Researcher: The target is the Sushi domain of rat zona pellucida sperm-binding protein 3 receptor: ATCEPPPVINNGKHSGREEDLYTYGSMVIYSCDPSYTLFGNASIVCTVVNKTVGVWSPHPPACEK

The starting antibody Fv, numbered sequentially along each chain, is: VH: QVQLVQSGAEVKKPGSSVKVSCKASGYTFNNKFIHWVRQAPGQGLEWMGEILPGFDWTDYNQRFKGRVTITADESTSTAYMELSSLRSEDTAVYYCAREHHGGIELENIWGQGTLVTVSS VL: DIVMTQTPLSLSVTPGQPASISCRSSQSLYLYGEYKRLHWYLQKPGQSPQLLIYEASNRASGVPDRFSGSGSGTDFTLKISRVEAEDVGVYYCMQTYKKPYTFGQGTKLEIK

Modeller: All the structures and binding outcomes here are computed predictions, not measurements.

Researcher: What's the likely effect of heavy F55→I + light K98→F? Heavy F55 rests against target M27 and I29, and light K98 against target F39.

Modeller: Likely a large loss in predicted binding. The mutant has no reliable placement on the target, so its contacts can't explain the loss, and neither edit can be singled out.

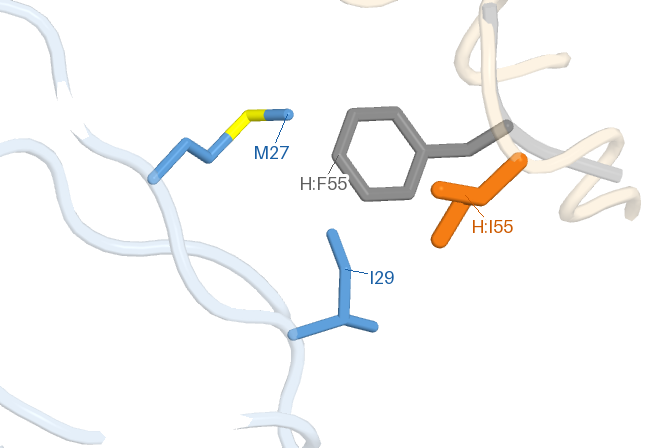
Heavy F55→I beside target M27 and I29, with the old side chain gray, the new one orange and target residues blue. Dashes in these pictures mark polar contacts in a single prediction; some don't hold up in repeat predictions, and the text doesn't count them.

Researcher: Light Y35 lies against target H59. How does light Y35→R affect recognition?

Modeller: Recognition is predicted to suffer badly, and the binding geometry becomes uncertain. An aromatic ring probably suits the target histidine better than a flexible, positively charged arginine does.

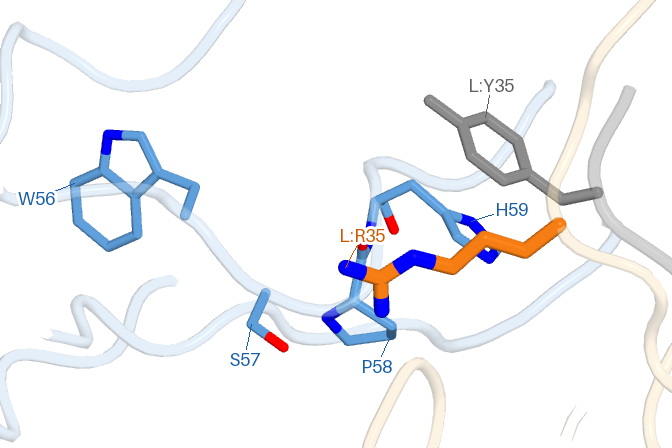
Light Y35→R, overlaid on the earlier design's pose, near target W56, S57, P58 and H59.

Researcher: Heavy L52 contacts target M27 and I29. Summarise the binding consequence of heavy L52→I.

Modeller: Enhanced binding is predicted, and this becomes the working design. Isoleucine keeps those contacts, while heavy N31 gains a hydrogen bond to the backbone of target G25. Branching closer to the backbone may fit this hydrophobic patch better and settle the neighbouring loops.

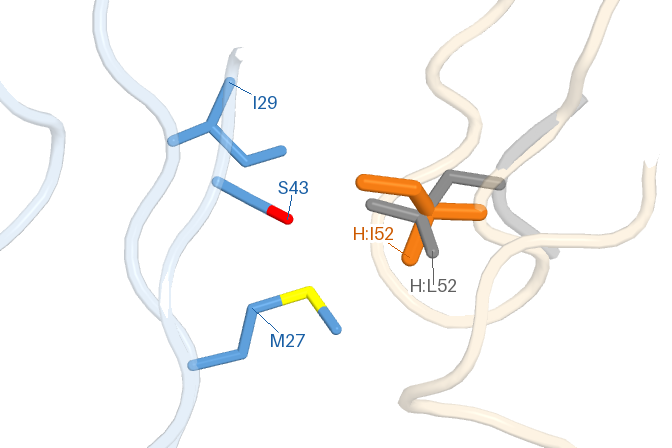
Heavy L52→I with target M27, I29 and S43.

Researcher: What should I expect from light E55→S + light T96→Y? Light E55 lies against target H59 and hydrogen-bonds to it, while light T96 only grazes target G40.

Modeller: Expect a large loss in binding. No dependable pose emerges. Serine may be too short to reach the histidine, and tyrosine may crowd the interface, but this pair doesn't separate those possibilities.

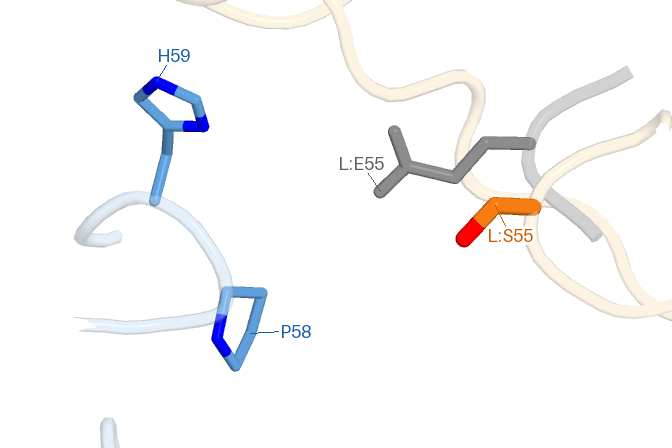
Light E55→S beside target P58 and H59.

Researcher: Heavy G102 skims target S57 and P58. Light Y97 rests on target F39, and its backbone hydrogen-bonds to that of target G40. What happens to recognition with heavy G102→F + light Y97→R?

Modeller: Modelled recognition falls sharply, so the working design stays. The mutant can't be placed with any certainty. A bulky ring in place of glycine could distort CDR-H3, though either edit might be responsible.

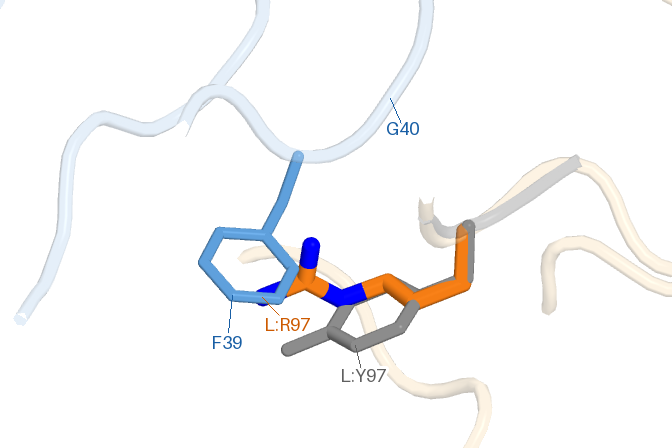
Light Y97→R, overlaid on the earlier design's pose, near target F39 and G40.

Researcher: Sum up the consequence of light T96→Y alone, given the threonine's faint contact with target G40.

Modeller: Greatly reduced binding is predicted. The tyrosine only brushes target G40 and N41, so its bulk may disturb the surrounding loops while adding little contact. This edit is damaging enough by itself, which leaves the cost of light E55→S unknown.

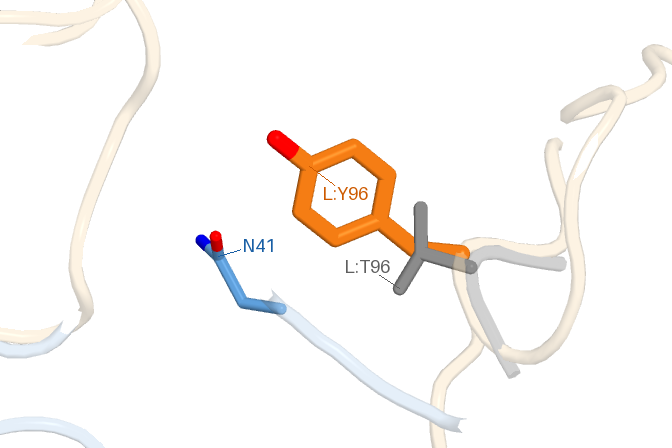
Light T96→Y beside target N41.

Researcher: What's the likely effect of heavy I104→K + light Y97→W? Heavy I104 has no consistent contact with the target, and light Y97 meets target F39 and G40.

Modeller: Likely a steep drop in computed binding. There is no trustworthy pose to explain it. The new charge in CDR-H3, the larger ring in CDR-L3, or both could be at fault.

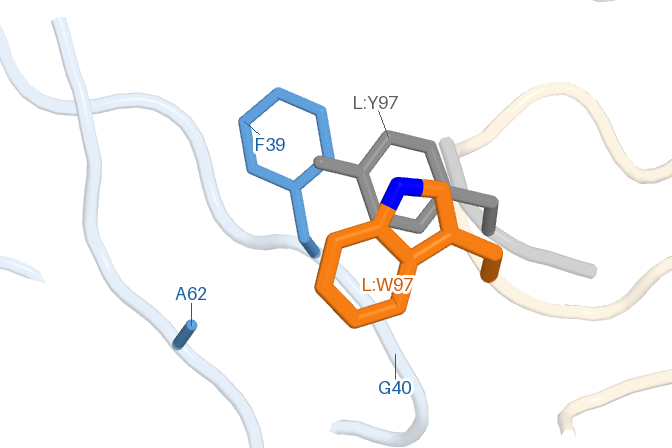
Light Y97→W with target F39, G40 and A62.

Researcher: Light L31 sits against target F39 and A62, and light Y35 against target H59. Could you help me understand how light L31→V + light Y35→T affects recognition?

Modeller: Predicted recognition suffers greatly, and the binder's position becomes unclear. Both edits shorten CDR-L1 side chains, which may leave that surface of the target poorly covered. Their separate effects are unknown.

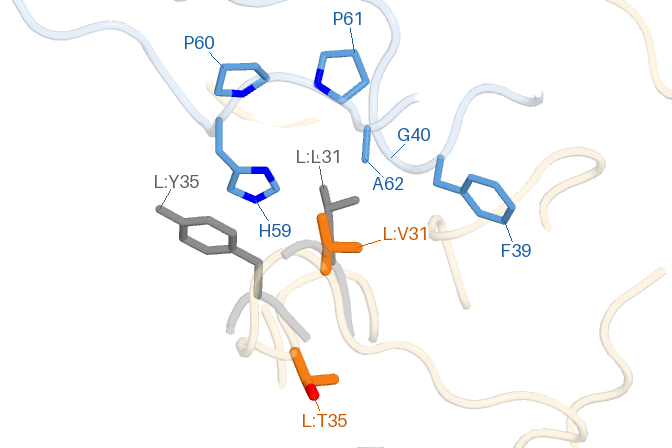
Light L31→V + light Y35→T, overlaid on the earlier design's pose, near target F39, H59 and A62.

Researcher: Heavy W57 covers target I29 and A42, while heavy G103 just reaches target S57. Summarise the consequence of heavy W57→P + heavy G103→T.

Modeller: Much weaker binding is predicted. Proline keeps the contact with target I29 but loses A42, and the threonine finds no stable partner on the target. Heavy I104 now touches target T47, but heavy I52 loses target I29. Removing the broad tryptophan ring probably loosens the hydrophobic patch, although restricting the glycine position may also cost something.

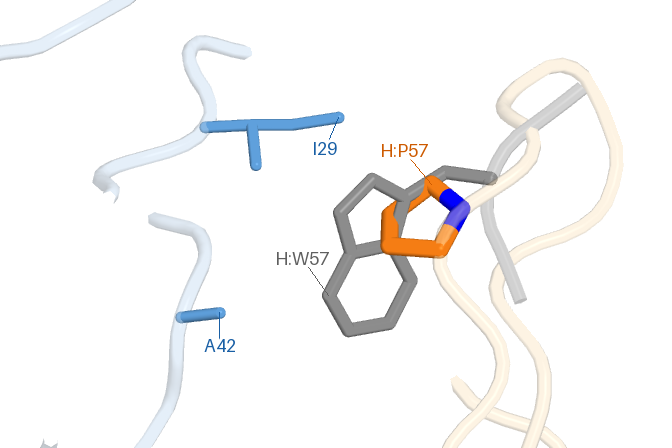
Heavy W57→P beside target I29 and A42.

Researcher: What's the likely effect of heavy G102→D + heavy I104→G? The glycine only grazes target S57 and P58, and the isoleucine makes no lasting target contact.

Modeller: Likely a large gain in predicted binding, and both edits join the working design. Heavy D102 lies against target Y24 and hydrogen-bonds to it, while heavy G104 brushes target T47 and S57. Heavy H101 gains contact with target S57, and the backbone of heavy G103 hydrogen-bonds to target T47, though light Y101 loses a hydrogen bond to the backbone of target G40. Aspartate offers a good acceptor for the tyrosine hydroxyl, and the new glycine may let the loop settle closer. The credit belongs to the pair.

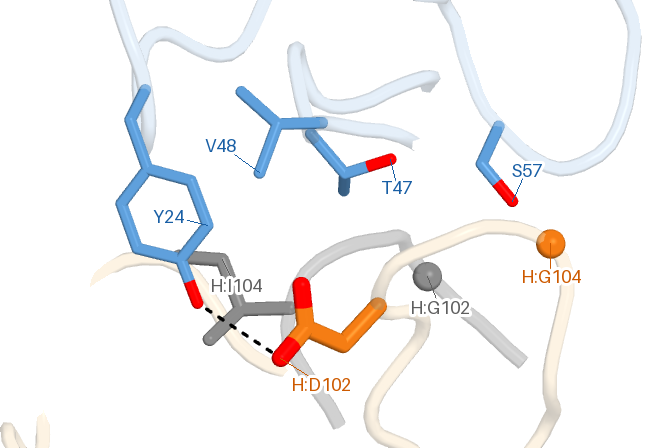
Heavy G102→D + heavy I104→G, with the old binder overlaid on the new pose, near target Y24, T47, V48 and S57.

Researcher: Heavy F33 contacts target S43. Light R37 hydrogen-bonds to target N41 and H59 and lies along the histidine. How does heavy F33→D + light R37→L affect recognition?

Modeller: Recognition is predicted to improve, and both edits are carried forward. The new side chains do little directly: heavy D33 grazes target N41, and light L37 grazes target G40 and H59. The arginine's hydrogen bonds disappear, as does the one from heavy E99 to target N41. However, heavy H100 now rests on target V45, and heavy D102 adds a hydrogen bond to target T47. Smaller side chains may allow CDR-H3 to seat better, but neither edit is isolated.

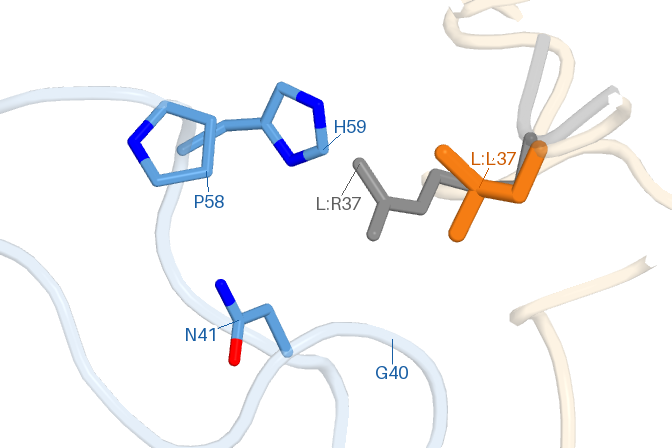
Light R37→L with target G40, N41, P58 and H59.

Researcher: Summarise the consequence of heavy F55→Y + heavy D102→N. Heavy F55 touches target M27 and I29, and heavy D102 hydrogen-bonds to target Y24 and T47.

Modeller: Reduced binding is predicted, so neither edit is kept. Tyrosine preserves the ring's contacts and adds a hydrogen bond to the backbone of target M27. Asparagine loses both of the aspartate's hydrogen bonds and only skims target T47. That suggests the carboxylate matters more than the added bond, although a cost from the tyrosine can't be excluded.

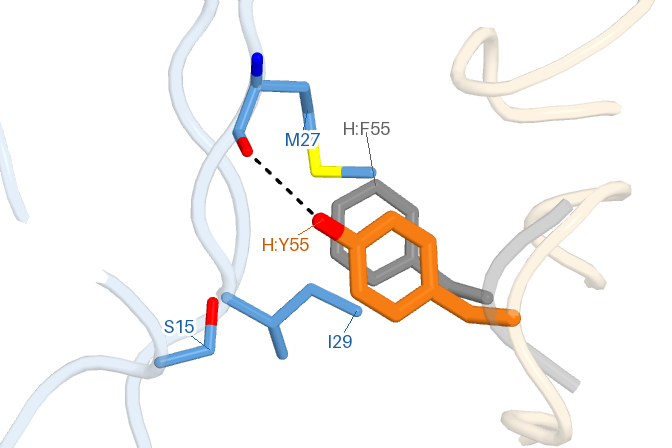
Heavy F55→Y beside target S15, M27 and I29.

Researcher: Light Y97 and K98 both contact target F39, and light Y97 has its backbone bond to target G40. What should I expect from light Y97→V + light K98→I?

Modeller: Expect no real change in binding, so the working design stays. Valine loses the contact with target F39 but keeps the backbone bond, while isoleucine touches target T37 and F39. The lost and gained packing may offset each other, and a bond between backbones needn't depend on one particular side chain.

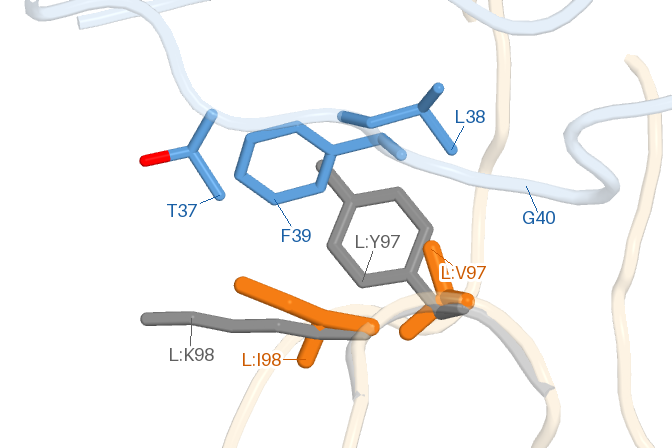
Light Y97→V + light K98→I with target T37, L38, F39 and G40.

Researcher: How does recognition respond to light Y35→F + light Y97→R? The first tyrosine lies on target H59, and the second meets target F39 and G40.

Modeller: Predicted recognition looks essentially the same, and the edits aren't kept. Phenylalanine still rests on target H59, suggesting the ring matters more than the hydroxyl. Arginine retains both of light Y97's interactions and adds a salt bridge to target E64, with no net gain for the pair. Its acceptance here casts suspicion on heavy G102→F in the earlier mutant, though the working design has changed since then.

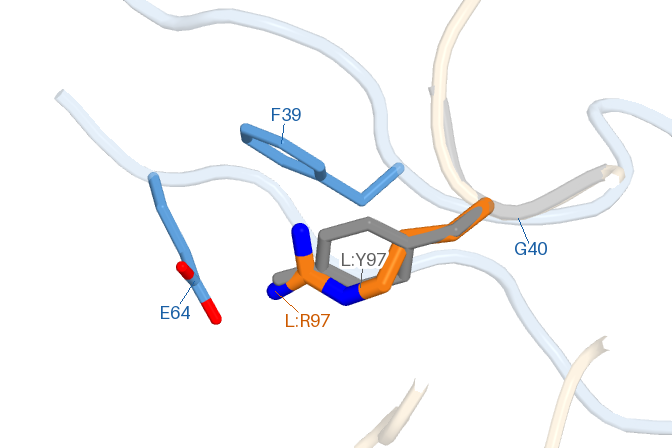
Light Y97→R with target F39, G40 and E64.

Researcher: Sum up heavy F55→W + light K98→T, where the phenylalanine contacts target M27 and I29 and the lysine contacts target F39.

Modeller: Modelled binding is about unaltered, and the working design stands. Tryptophan keeps both contacts and reaches target S15, while threonine still touches target F39. Heavy N31 and light Y32 gain hydrogen bonds to the backbones of target G25 and P60, respectively. Both replacements seem to fit, but the contacts don't explain why these additions bring no benefit.

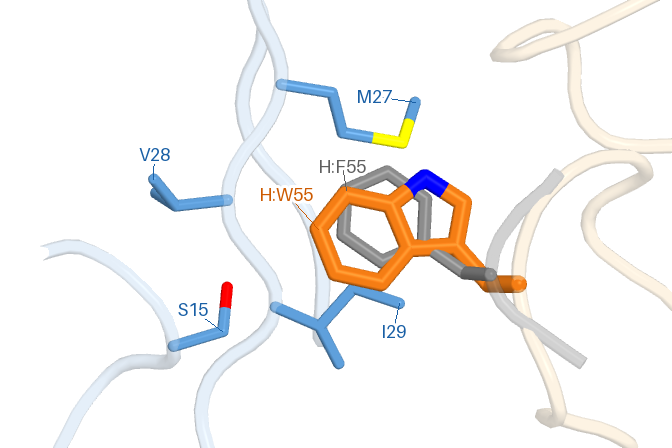
Heavy F55→W beside target S15, M27, V28 and I29.

Researcher: What's the likely effect of heavy N31→Y + light K98→M? Heavy N31 sits against target M27, and light K98 against target F39.

Modeller: Likely no real change in predicted binding, so neither edit is adopted. Each new side chain keeps its predecessor's partner. These positions probably supply simple surface contact that several residues can provide.

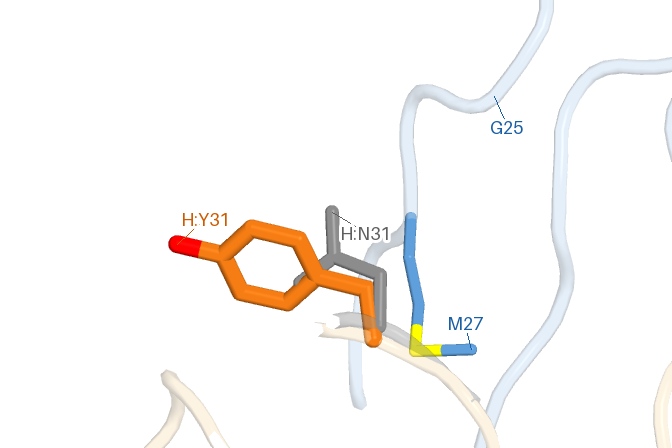
Heavy N31→Y beside target G25 and M27.

Researcher: Which design comes out best overall?

Modeller: The working design carrying heavy F33→D + heavy L52→I + heavy G102→D + heavy I104→G + light R37→L. It is predicted to bind far better than the start, with a confidently modelled interface. Its sequence is: VH: QVQLVQSGAEVKKPGSSVKVSCKASGYTFNNKDIHWVRQAPGQGLEWMGEIIPGFDWTDYNQRFKGRVTITADESTSTAYMELSSLRSEDTAVYYCAREHHDGGELENIWGQGTLVTVSS VL: DIVMTQTPLSLSVTPGQPASISCRSSQSLYLYGEYKLLHWYLQKPGQSPQLLIYEASNRASGVPDRFSGSGSGTDFTLKISRVEAEDVGVYYCMQTYKKPYTFGQGTKLEIK

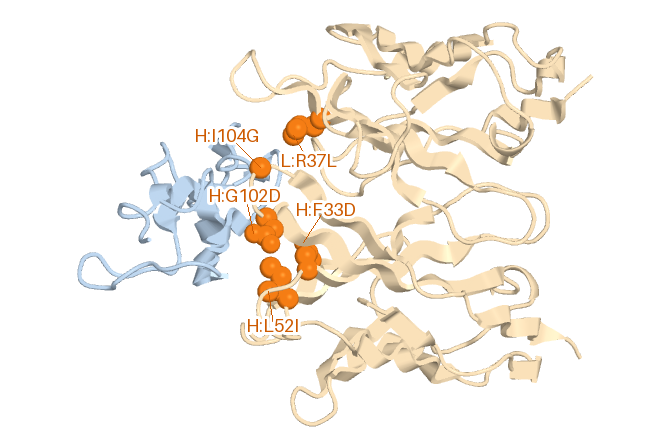
The whole final complex, with the target pale blue, the binder pale orange and side chains that differ from the start as orange spheres.

Researcher: What does this target want from a binder?

Modeller: The predictions favor hydrophobic cover over target M27, I29 and A42, supplied by heavy I52, F55 and W57. Isoleucine is preferred to leucine at heavy 52, and tryptophan appears acceptable at heavy 55. In CDR-H3, they favor aspartate at heavy 102 together with glycine at heavy 104. That loop hydrogen-bonds to target Y24 and T47, while heavy H100 and H101 cover target V45, S57 and P58.

On the light chain, they favor an aromatic ring at light 35 against target H59, which also hydrogen-bonds to light E55. Light L31 and Y32 cover target F39, P61 and A62, and the backbone of light 97 bonds to target G40. Smaller residues at heavy 33 and light 37 are favored as a pair. In the best design, the side chains at heavy 31, light 97 and light 98 look fairly tolerant.

The predictions argue most directly against arginine at light 35 and tyrosine at light 96. Paired edits also suggest caution about shortening the CDR-L1 side chains that touch target F39 and the ring at light 35, removing the rings at heavy 55 or 57, or putting phenylalanine or asparagine at heavy 102.